# Mutating a nanobody against the plasmid stabilization protein ParE

The target is the plasmid stabilization system protein ParE from Rhodobacterales.

Target sequence: MAAYHLTVSAEADVVGIWQYTAGTWSEAQAQIYHAELQTCFSRLAAGPFRSFEDVAPGLRSCRVGRHVVFWLAAAGEVPQVIAVLHERMDIFSRLADRLKATK

Starting nanobody, numbered sequentially along the chain: QVQLVESGGGLVQAGGSLRLSCAASGSSISDYLVGWYRQAPGKQRDFLAVIDENGRTDYADSVKGRFTISRDNAKNTAYLQMNSLKVEDTAVYYCAADDLDEERPPYWGQGTQVTVSS

The predicted pose of the binder on its target:
Amino acid sequence: MAAYHLTVSAEADVVGIWQYTAGTWSEAQAQIYHAELQTCFSRLAAGPFRSFEDVAPGLRSCRVGRHVVFWLAAAGEVPQVIAVLHERMDIFSRLADRLKATK
Amino acid sequence: QVQLVESGGGLVQAGGSLRLSCAASGSSISDYLVGWYRQAPGKQRDFLAVIDENGRTDYADSVKGRFTISRDNAKNTAYLQMNSLKVEDTAVYYCAADDLDEERPPYWGQGTQVTVSS
């Protein structure tokens, strides 16, 4: 049983980060960064977070390197990761699209 | 917003050593991956080494054991220590810095020439 769940969009974010890092630098660096993301995901339920309850019920975030992980927390469920976005992206616009996709 | 300037290149005898510097200005690169590439005349640009914000490194097989990448975040600078230089190491050496925003290319320096004579 997984400690978290990635939405289709969040999974695409992770794949994109891998592909860019491996293509630009090396597969070893992509593996390192991917492991940091996986570690973050496995600790979402119990780790520190920034609340975005005013944006959506249960919405939380935390940072990994240059990216921000957004997930939905709900009673009795594992964290549902909806986005992994670079800090310089238009986070508001992209997050709004992701929240529509999870309804 | 980030400008990179390489220095430390020059002419060196085979078997010798050089230390290249990559000085960043404009913004801190402490959260960036920083690395080195080189390009010899008529050849494609080759990856050499990368160091992440936590000091973890990777190297191309061709330079592993001879080259060492490092960083000094207090000076906003990265280095490439090149030992046991060979004639085939002759190239223009470029540093690059990247925050893994796939929608923006890495920042690149202008390059510094390294020439290894036998």

All structures and binding outcomes described here are computed predictions, and none comes from an experiment.

## Tyr32Trp/Glu102Leu

Combining Tyr32Trp in CDR1 with Glu102Leu in CDR3 is predicted to diminish binding greatly. In the starting nanobody, Tyr32 hydrogen-bonds to ParE Arg88, and Glu102 rests against ParE's helical Gly16 and Tyr20. The variant cannot be placed reliably on the target, and the effects of its mutations cannot be separated. Both are discarded.

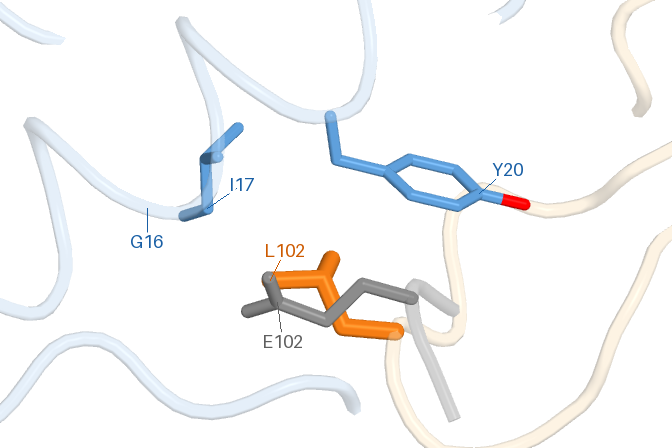
Glu102Leu beside ParE Gly16, Ile17 and Tyr20, with the old side chain gray, the new one orange and target residues blue. In every panel, a dashed line is a polar contact in that particular model; the text follows the consensus of the predictions, so the two can differ.

## Glu53Phe

With Glu53Phe in CDR2, the nanobody is expected to be a stronger binder. Glu53 forms a salt bridge with ParE Arg66 but also lies near the negative ParE Glu36. Phenylalanine instead packs against ParE Tyr33 and Arg66, while binder Asp31 takes up a salt bridge to that arginine. Trading charge repulsion for aromatic packing probably helps. This becomes the best design so far.

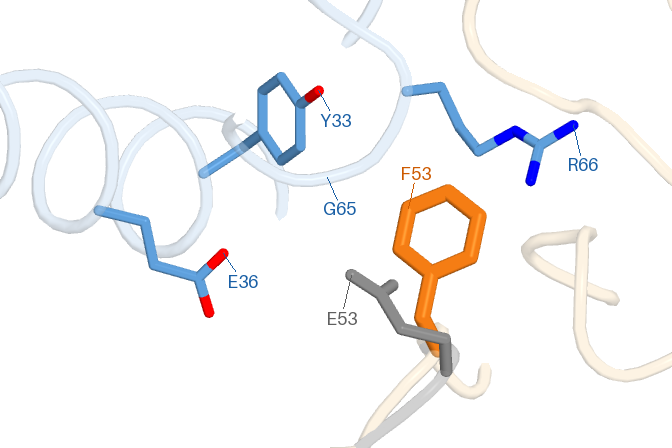
Glu53Phe with ParE Tyr33, Glu36, Gly65 and Arg66.

## Gly35Phe/Asp52Leu

The variant carrying Gly35Phe in CDR1 and Asp52Leu in CDR2 is far inferior by the score and is dropped. Gly35 only grazes ParE Trp25, and Asp52 sits near ParE Glu36. No dependable binding arrangement emerges after the change. A phenyl ring may not fit where glycine sits, though neither mutation is tested alone.

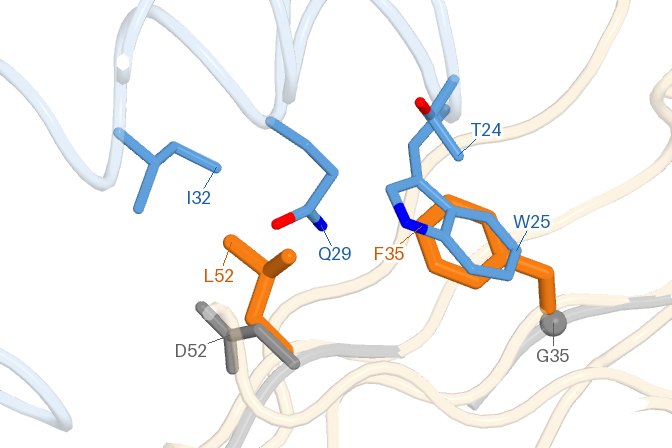
Gly35Phe/Asp52Leu overlaid on the earlier design's pose, with ParE Thr24, Trp25, Gln29 and Ile32.

## Asp98Phe

Asp98Phe, in CDR3, is predicted to diminish binding sharply. Asp98 lies against ParE Tyr20 and Trp25 and hydrogen-bonds to them. Phenylalanine has no side-chain oxygen to accept such bonds, which may explain why the variant finds no convincing position on ParE. Asp98 stays.

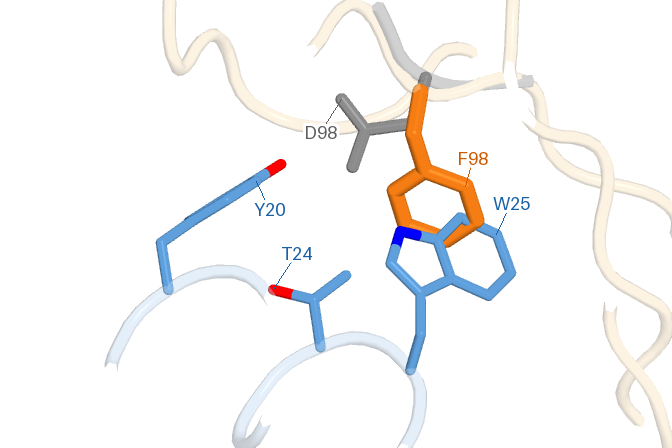
Asp98Phe overlaid on the earlier design's pose, with ParE Tyr20, Thr24 and Trp25.

## Asp52His

The CDR2 mutation Asp52His is predicted to boost binding. Aspartate places a negative charge near ParE Glu36, whereas histidine hydrogen-bonds to ParE Gln29 and Glu36 and packs along Gln29, Ile32 and Tyr33 of that helix. Relief of repulsion and added packing appear to outweigh the loss of binder Arg56's salt bridge to Glu36. His52 joins Phe53 in the best design so far.

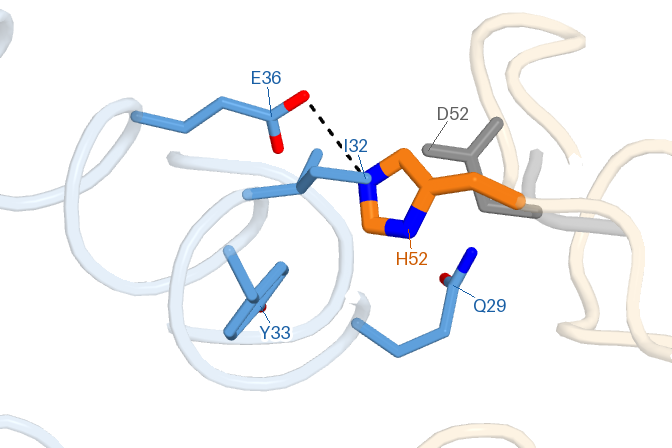
Asp52His with ParE Gln29, Ile32, Tyr33 and Glu36.

## Val34Arg

Val34Arg in CDR1 leaves predicted binding about the same. Valine scarcely reaches ParE Trp25, and arginine makes no lasting contact with the target, so this side chain seems to contribute little directly. Contacts elsewhere are both gained and lost, and the mutation is not kept.

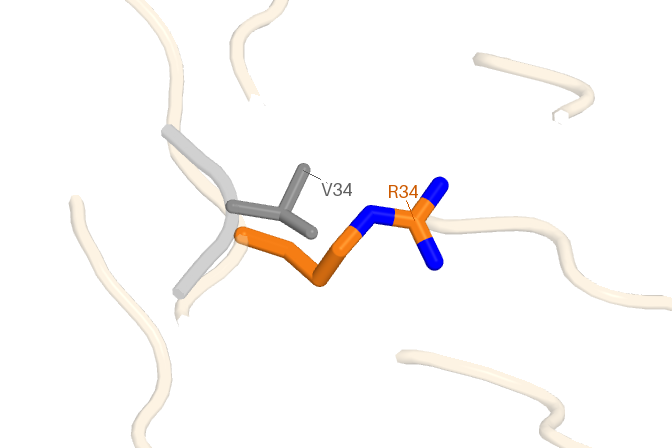
Val34Arg, with no ParE residue near enough to be drawn.

## His52Met

The CDR2 variant His52Met is expected to be a weaker binder. Methionine still touches ParE Gln29 and Tyr33, but lacks histidine's contact with Ile32 and its hydrogen bonds to Gln29 and Glu36. This partly polar surface may suit a polar ring better than a flexible hydrophobic chain. His52 is retained.

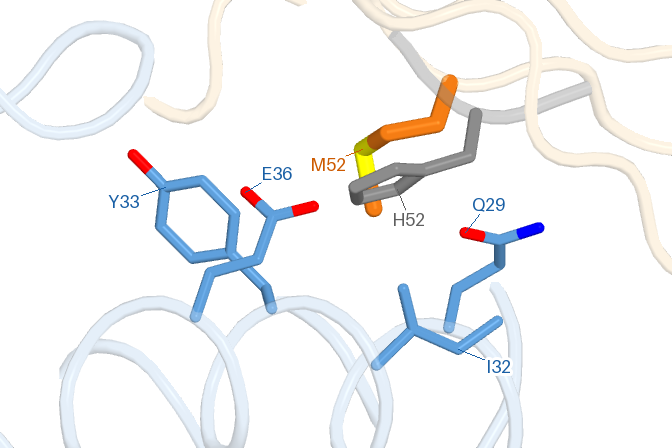
His52Met with ParE Gln29, Ile32, Tyr33 and Glu36.

## Asp58Pro

Introducing Asp58Pro into CDR2 gives a design far inferior by the score, and it is set aside. Asp58 hydrogen-bonds to Ser26 in a ParE loop and leans on nearby Ala28. With proline, the modelled complex is unreliable. Proline removes the hydrogen-bonding side chain and may also distort the binder's backbone.

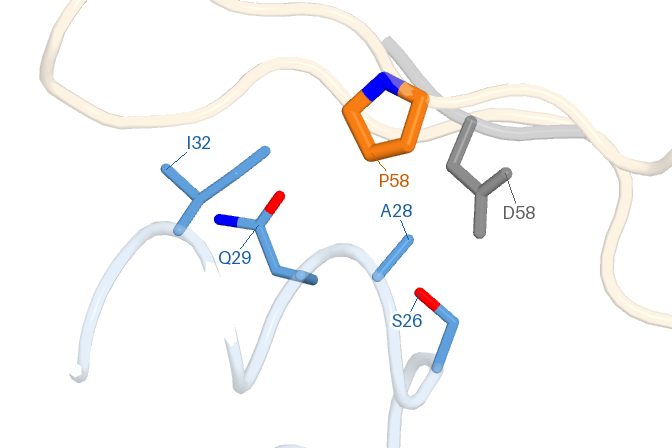
Asp58Pro with ParE Ser26, Ala28, Gln29 and Ile32.

## Asp98Glu

Asp98Glu in CDR3 is expected to make a much weaker binder and is rejected. Glutamate keeps the charge and adds just a methylene group, yet no trustworthy placement results. The hydrogen bonds to ParE Tyr20 and Trp25 therefore seem to depend on aspartate's exact reach.

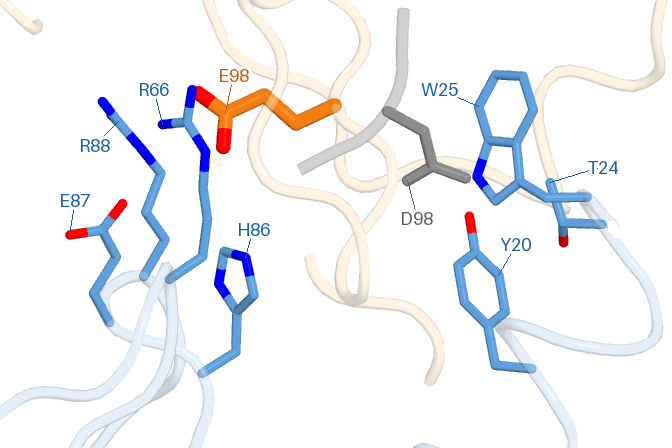
Asp98Glu with nearby ParE residues, including Tyr20, Thr24 and Trp25.

## Asp31Ile

By the score, the CDR1 variant Asp31Ile is about level with the best design so far. Isoleucine preserves packing against ParE Arg66 but gives up aspartate's salt bridge and backbone hydrogen bond to it, and binder His52 loses its hydrogen bonds. The contacts do not explain why these losses cost so little. Asp31 remains.

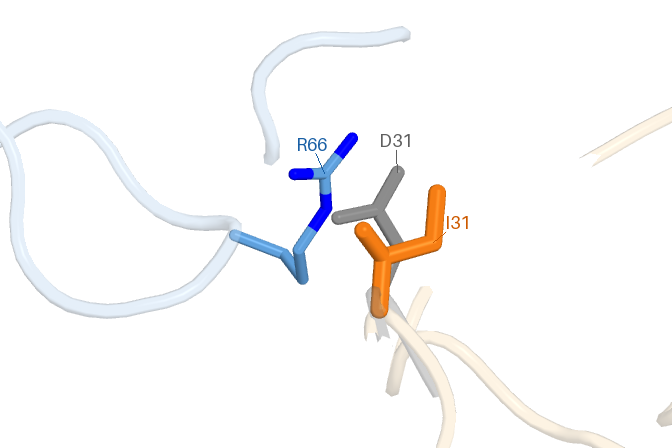
Asp31Ile beside ParE Arg66.

## Asp99Arg

Reversing a CDR3 charge with Asp99Arg is predicted to diminish binding. The backbone hydrogen bond to ParE His86 survives, and arginine gains a salt bridge with ParE Glu87. However, it also brings positive charge close to ParE Arg66 and Arg88, and that repulsion plausibly outweighs the gain. Asp99 is kept.

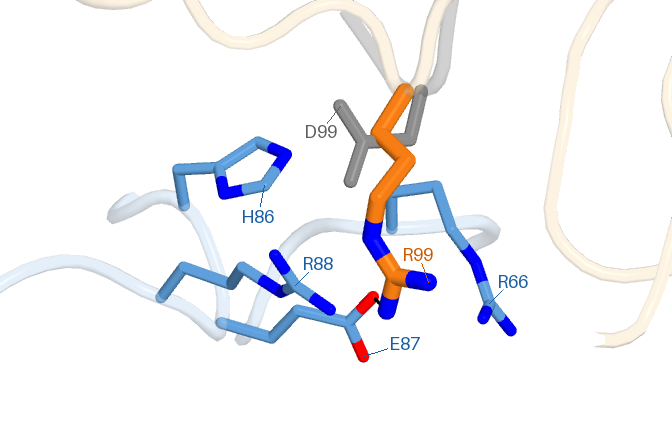
Asp99Arg with ParE Arg66, His86, Glu87 and Arg88.

## Glu102Thr

The CDR3 variant Glu102Thr is superior by the score. Glutamate lies against ParE Gly16 and Tyr20, while threonine meets Ile17 and Tyr20. A short, uncharged side chain bearing a methyl group probably suits this hydrophobic stretch of helix better. Thr102 is carried forward with His52 and Phe53.

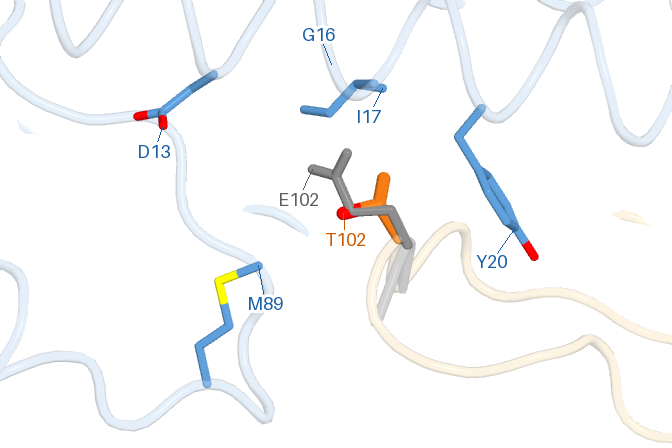
Glu102Thr with ParE Asp13, Gly16, Ile17, Tyr20 and Met89.

## Asp98Lys

With Asp98Lys in CDR3, the nanobody is expected to be a far weaker binder, so aspartate stays. Lysine is longer, positive and unable to accept hydrogen bonds from ParE Tyr20 and Trp25. Like phenylalanine and glutamate, it leaves the complex poorly defined, suggesting that this site selects for both size and chemistry.

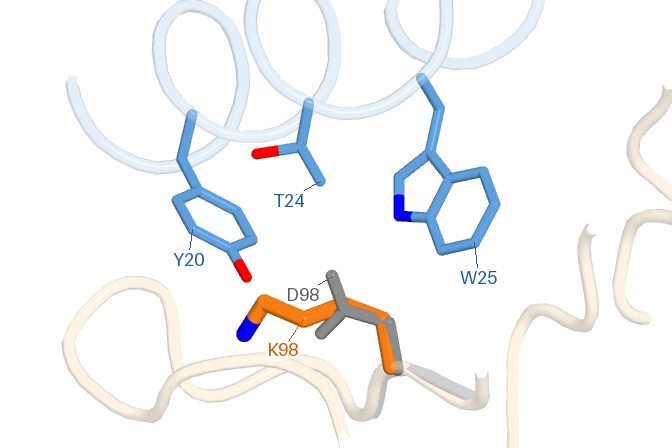
Asp98Lys overlaid on the earlier design's pose, with ParE Tyr20, Thr24 and Trp25.

## Leu100Arg

Leu100Arg, in CDR3, is predicted to diminish binding substantially. Leucine nestles among ParE Tyr20, Thr21 and Tyr33. Arginine still contacts the tyrosines and adds a hydrogen bond to Thr21, but this probably cannot repay the cost of stripping water from a charged group in a largely aromatic site. Leu100 is retained.

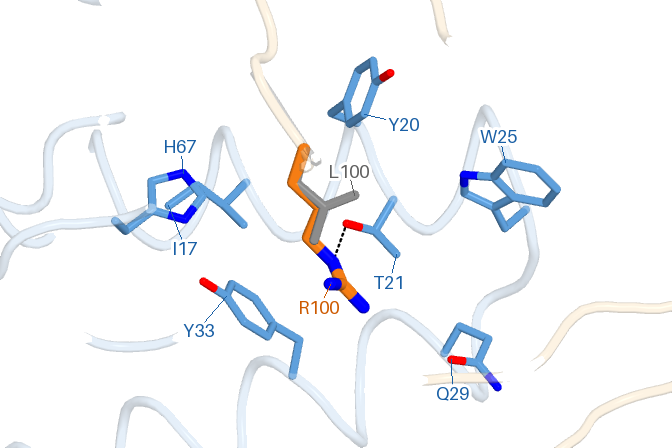
Leu100Arg with surrounding ParE residues, including Tyr20, Thr21 and Tyr33.

## Phe53Tyr

Adding a hydroxyl group in CDR2 through Phe53Tyr yields a variant inferior by the score. In the best design so far, Phe53 rests on ParE Tyr33, and tyrosine reaches ParE Gly65 and Arg66 as well. Its hydroxyl gains no hydrogen bond to the target, which may make it costly to bury, and binder Tyr107 loses its bond to ParE Arg88. Phe53 stays.

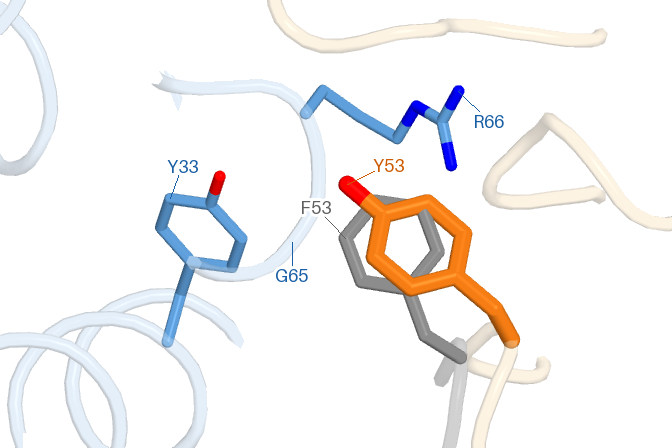
Phe53Tyr with ParE Tyr33, Gly65 and Arg66.

## Arg56Ser/Asp101Asn

Together, Arg56Ser in CDR2 and Asp101Asn in CDR3 are predicted to boost binding. Arg56 packs against ParE Ile32, whereas serine only brushes Gln29 and Ile32. Asn101 touches ParE His86 as aspartate does. Binder Asn54, Arg104 and Tyr107 lose hydrogen bonds to the target, so the contacts do not account for the gain. Neither mutation can be credited alone, and both enter the best design so far.

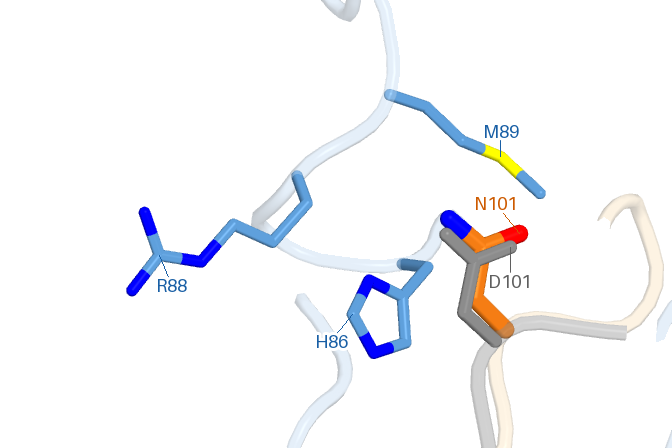
Asp101Asn with ParE His86, Arg88 and Met89.

## Leu33Tyr

The CDR1 variant Leu33Tyr is expected to be a much weaker binder and is discarded. Leucine sits against ParE Trp25. Tyrosine keeps that contact, extends to ParE Thr21 and hydrogen-bonds to ParE Gln29, but binder Ala96 loses its contact with Trp25. Despite its extra interactions, the larger ring may upset the fit around the tryptophan.

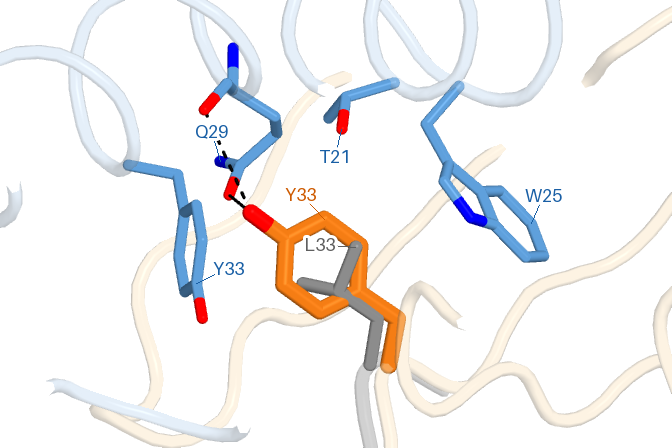
Leu33Tyr with ParE Thr21, Trp25, Gln29 and Tyr33.

## Asp58Ala

Asp58Ala in CDR2 is predicted to diminish binding. The hydrogen bond to ParE Ser26 disappears, and alanine makes only glancing contact with ParE Ser26, Ala28 and Gln29. The penalty is milder than proline's, consistent with a useful hydrogen bond lost in both variants and an added backbone cost for proline. Asp58 is kept.

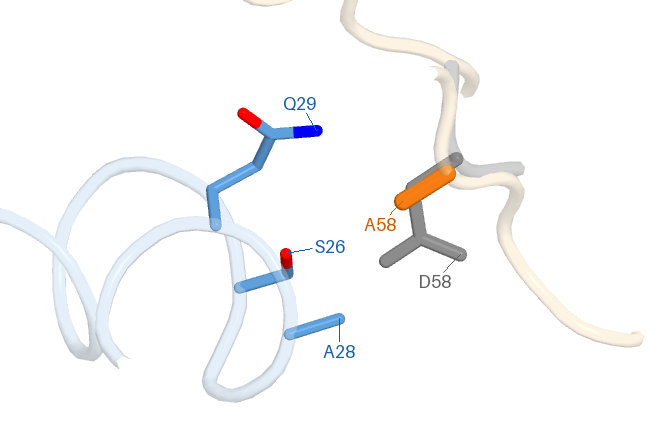
Asp58Ala with ParE Ser26, Ala28 and Gln29.

## His52Asp

Restoring the starting CDR2 residue with His52Asp makes the design far inferior by the score. Histidine here packs against ParE Gln29 and Ile32. Aspartate keeps the Gln29 contact, loses Ile32 and again puts negative charge beside ParE Glu36. Since His52 has no hydrogen bonds to the target at this stage, its advantage likely lies in packing and avoiding repulsion. It is retained.

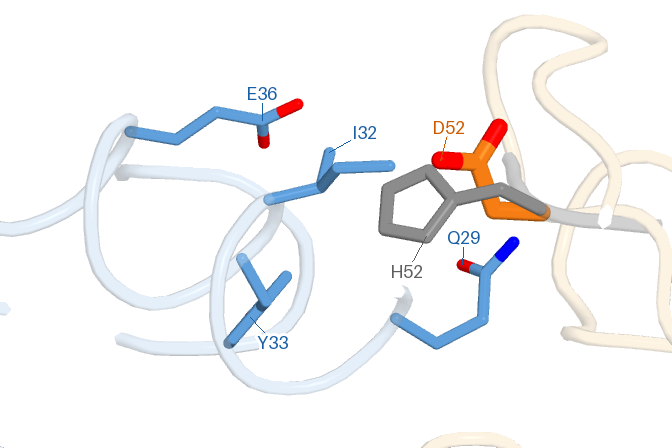
His52Asp with ParE Gln29, Ile32, Tyr33 and Glu36.

## Asp52His/Glu53Phe/Arg56Ser/Asp101Asn/Glu102Thr

The best design overall carries these five mutations. It is expected to be a far stronger binder than the starting nanobody, and its interface is predicted with confidence.

Final sequence: QVQLVESGGGLVQAGGSLRLSCAASGSSISDYLVGWYRQAPGKQRDFLAVIHFNGSTDYADSVKGRFTISRDNAKNTAYLQMNSLKVEDTAVYYCAADDLNTERPPYWGQGTQVTVSS

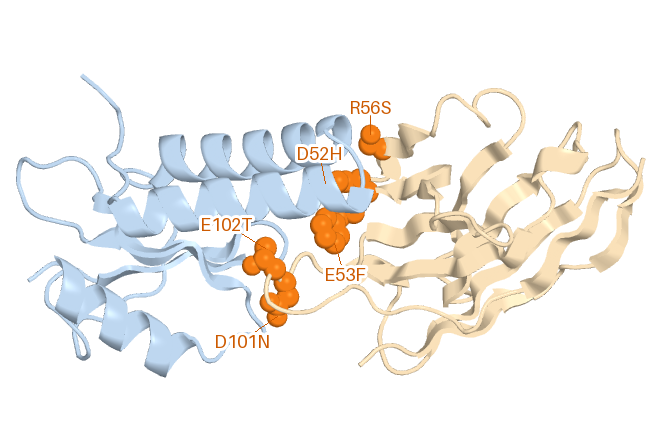
The final complex, with ParE pale blue, the nanobody pale orange and side chains that differ from the start as orange spheres.

The predictions favor a binder that fits closely around ParE Trp25, using Leu33, Val50, Ala96 and the framework residues Tyr37 and Phe47. Beside them, they favor aspartate at binder position 98 for hydrogen bonds to ParE Tyr20 and Trp25, hydrophobic leucine at 100 and small, neutral threonine at 102.

Along the ParE helix from Gln29 to Glu36, the preferred binder residues are histidine at 52 and phenylalanine at 53, with Asp58 bonding to the adjacent ParE Ser26. Acidic side chains appear better placed near the target's arginines, where binder Asp31 pairs with Arg66 and binder Glu103 with Arg94, although Asp31 seems replaceable.

The predictions disfavor negative charge facing ParE Glu36, arginine at binder position 99 or 100, tyrosine at 33 or 53, and every tested replacement of Asp58 or Asp98. Extra contacts appear to help only when the side chain's size and charge also suit the site.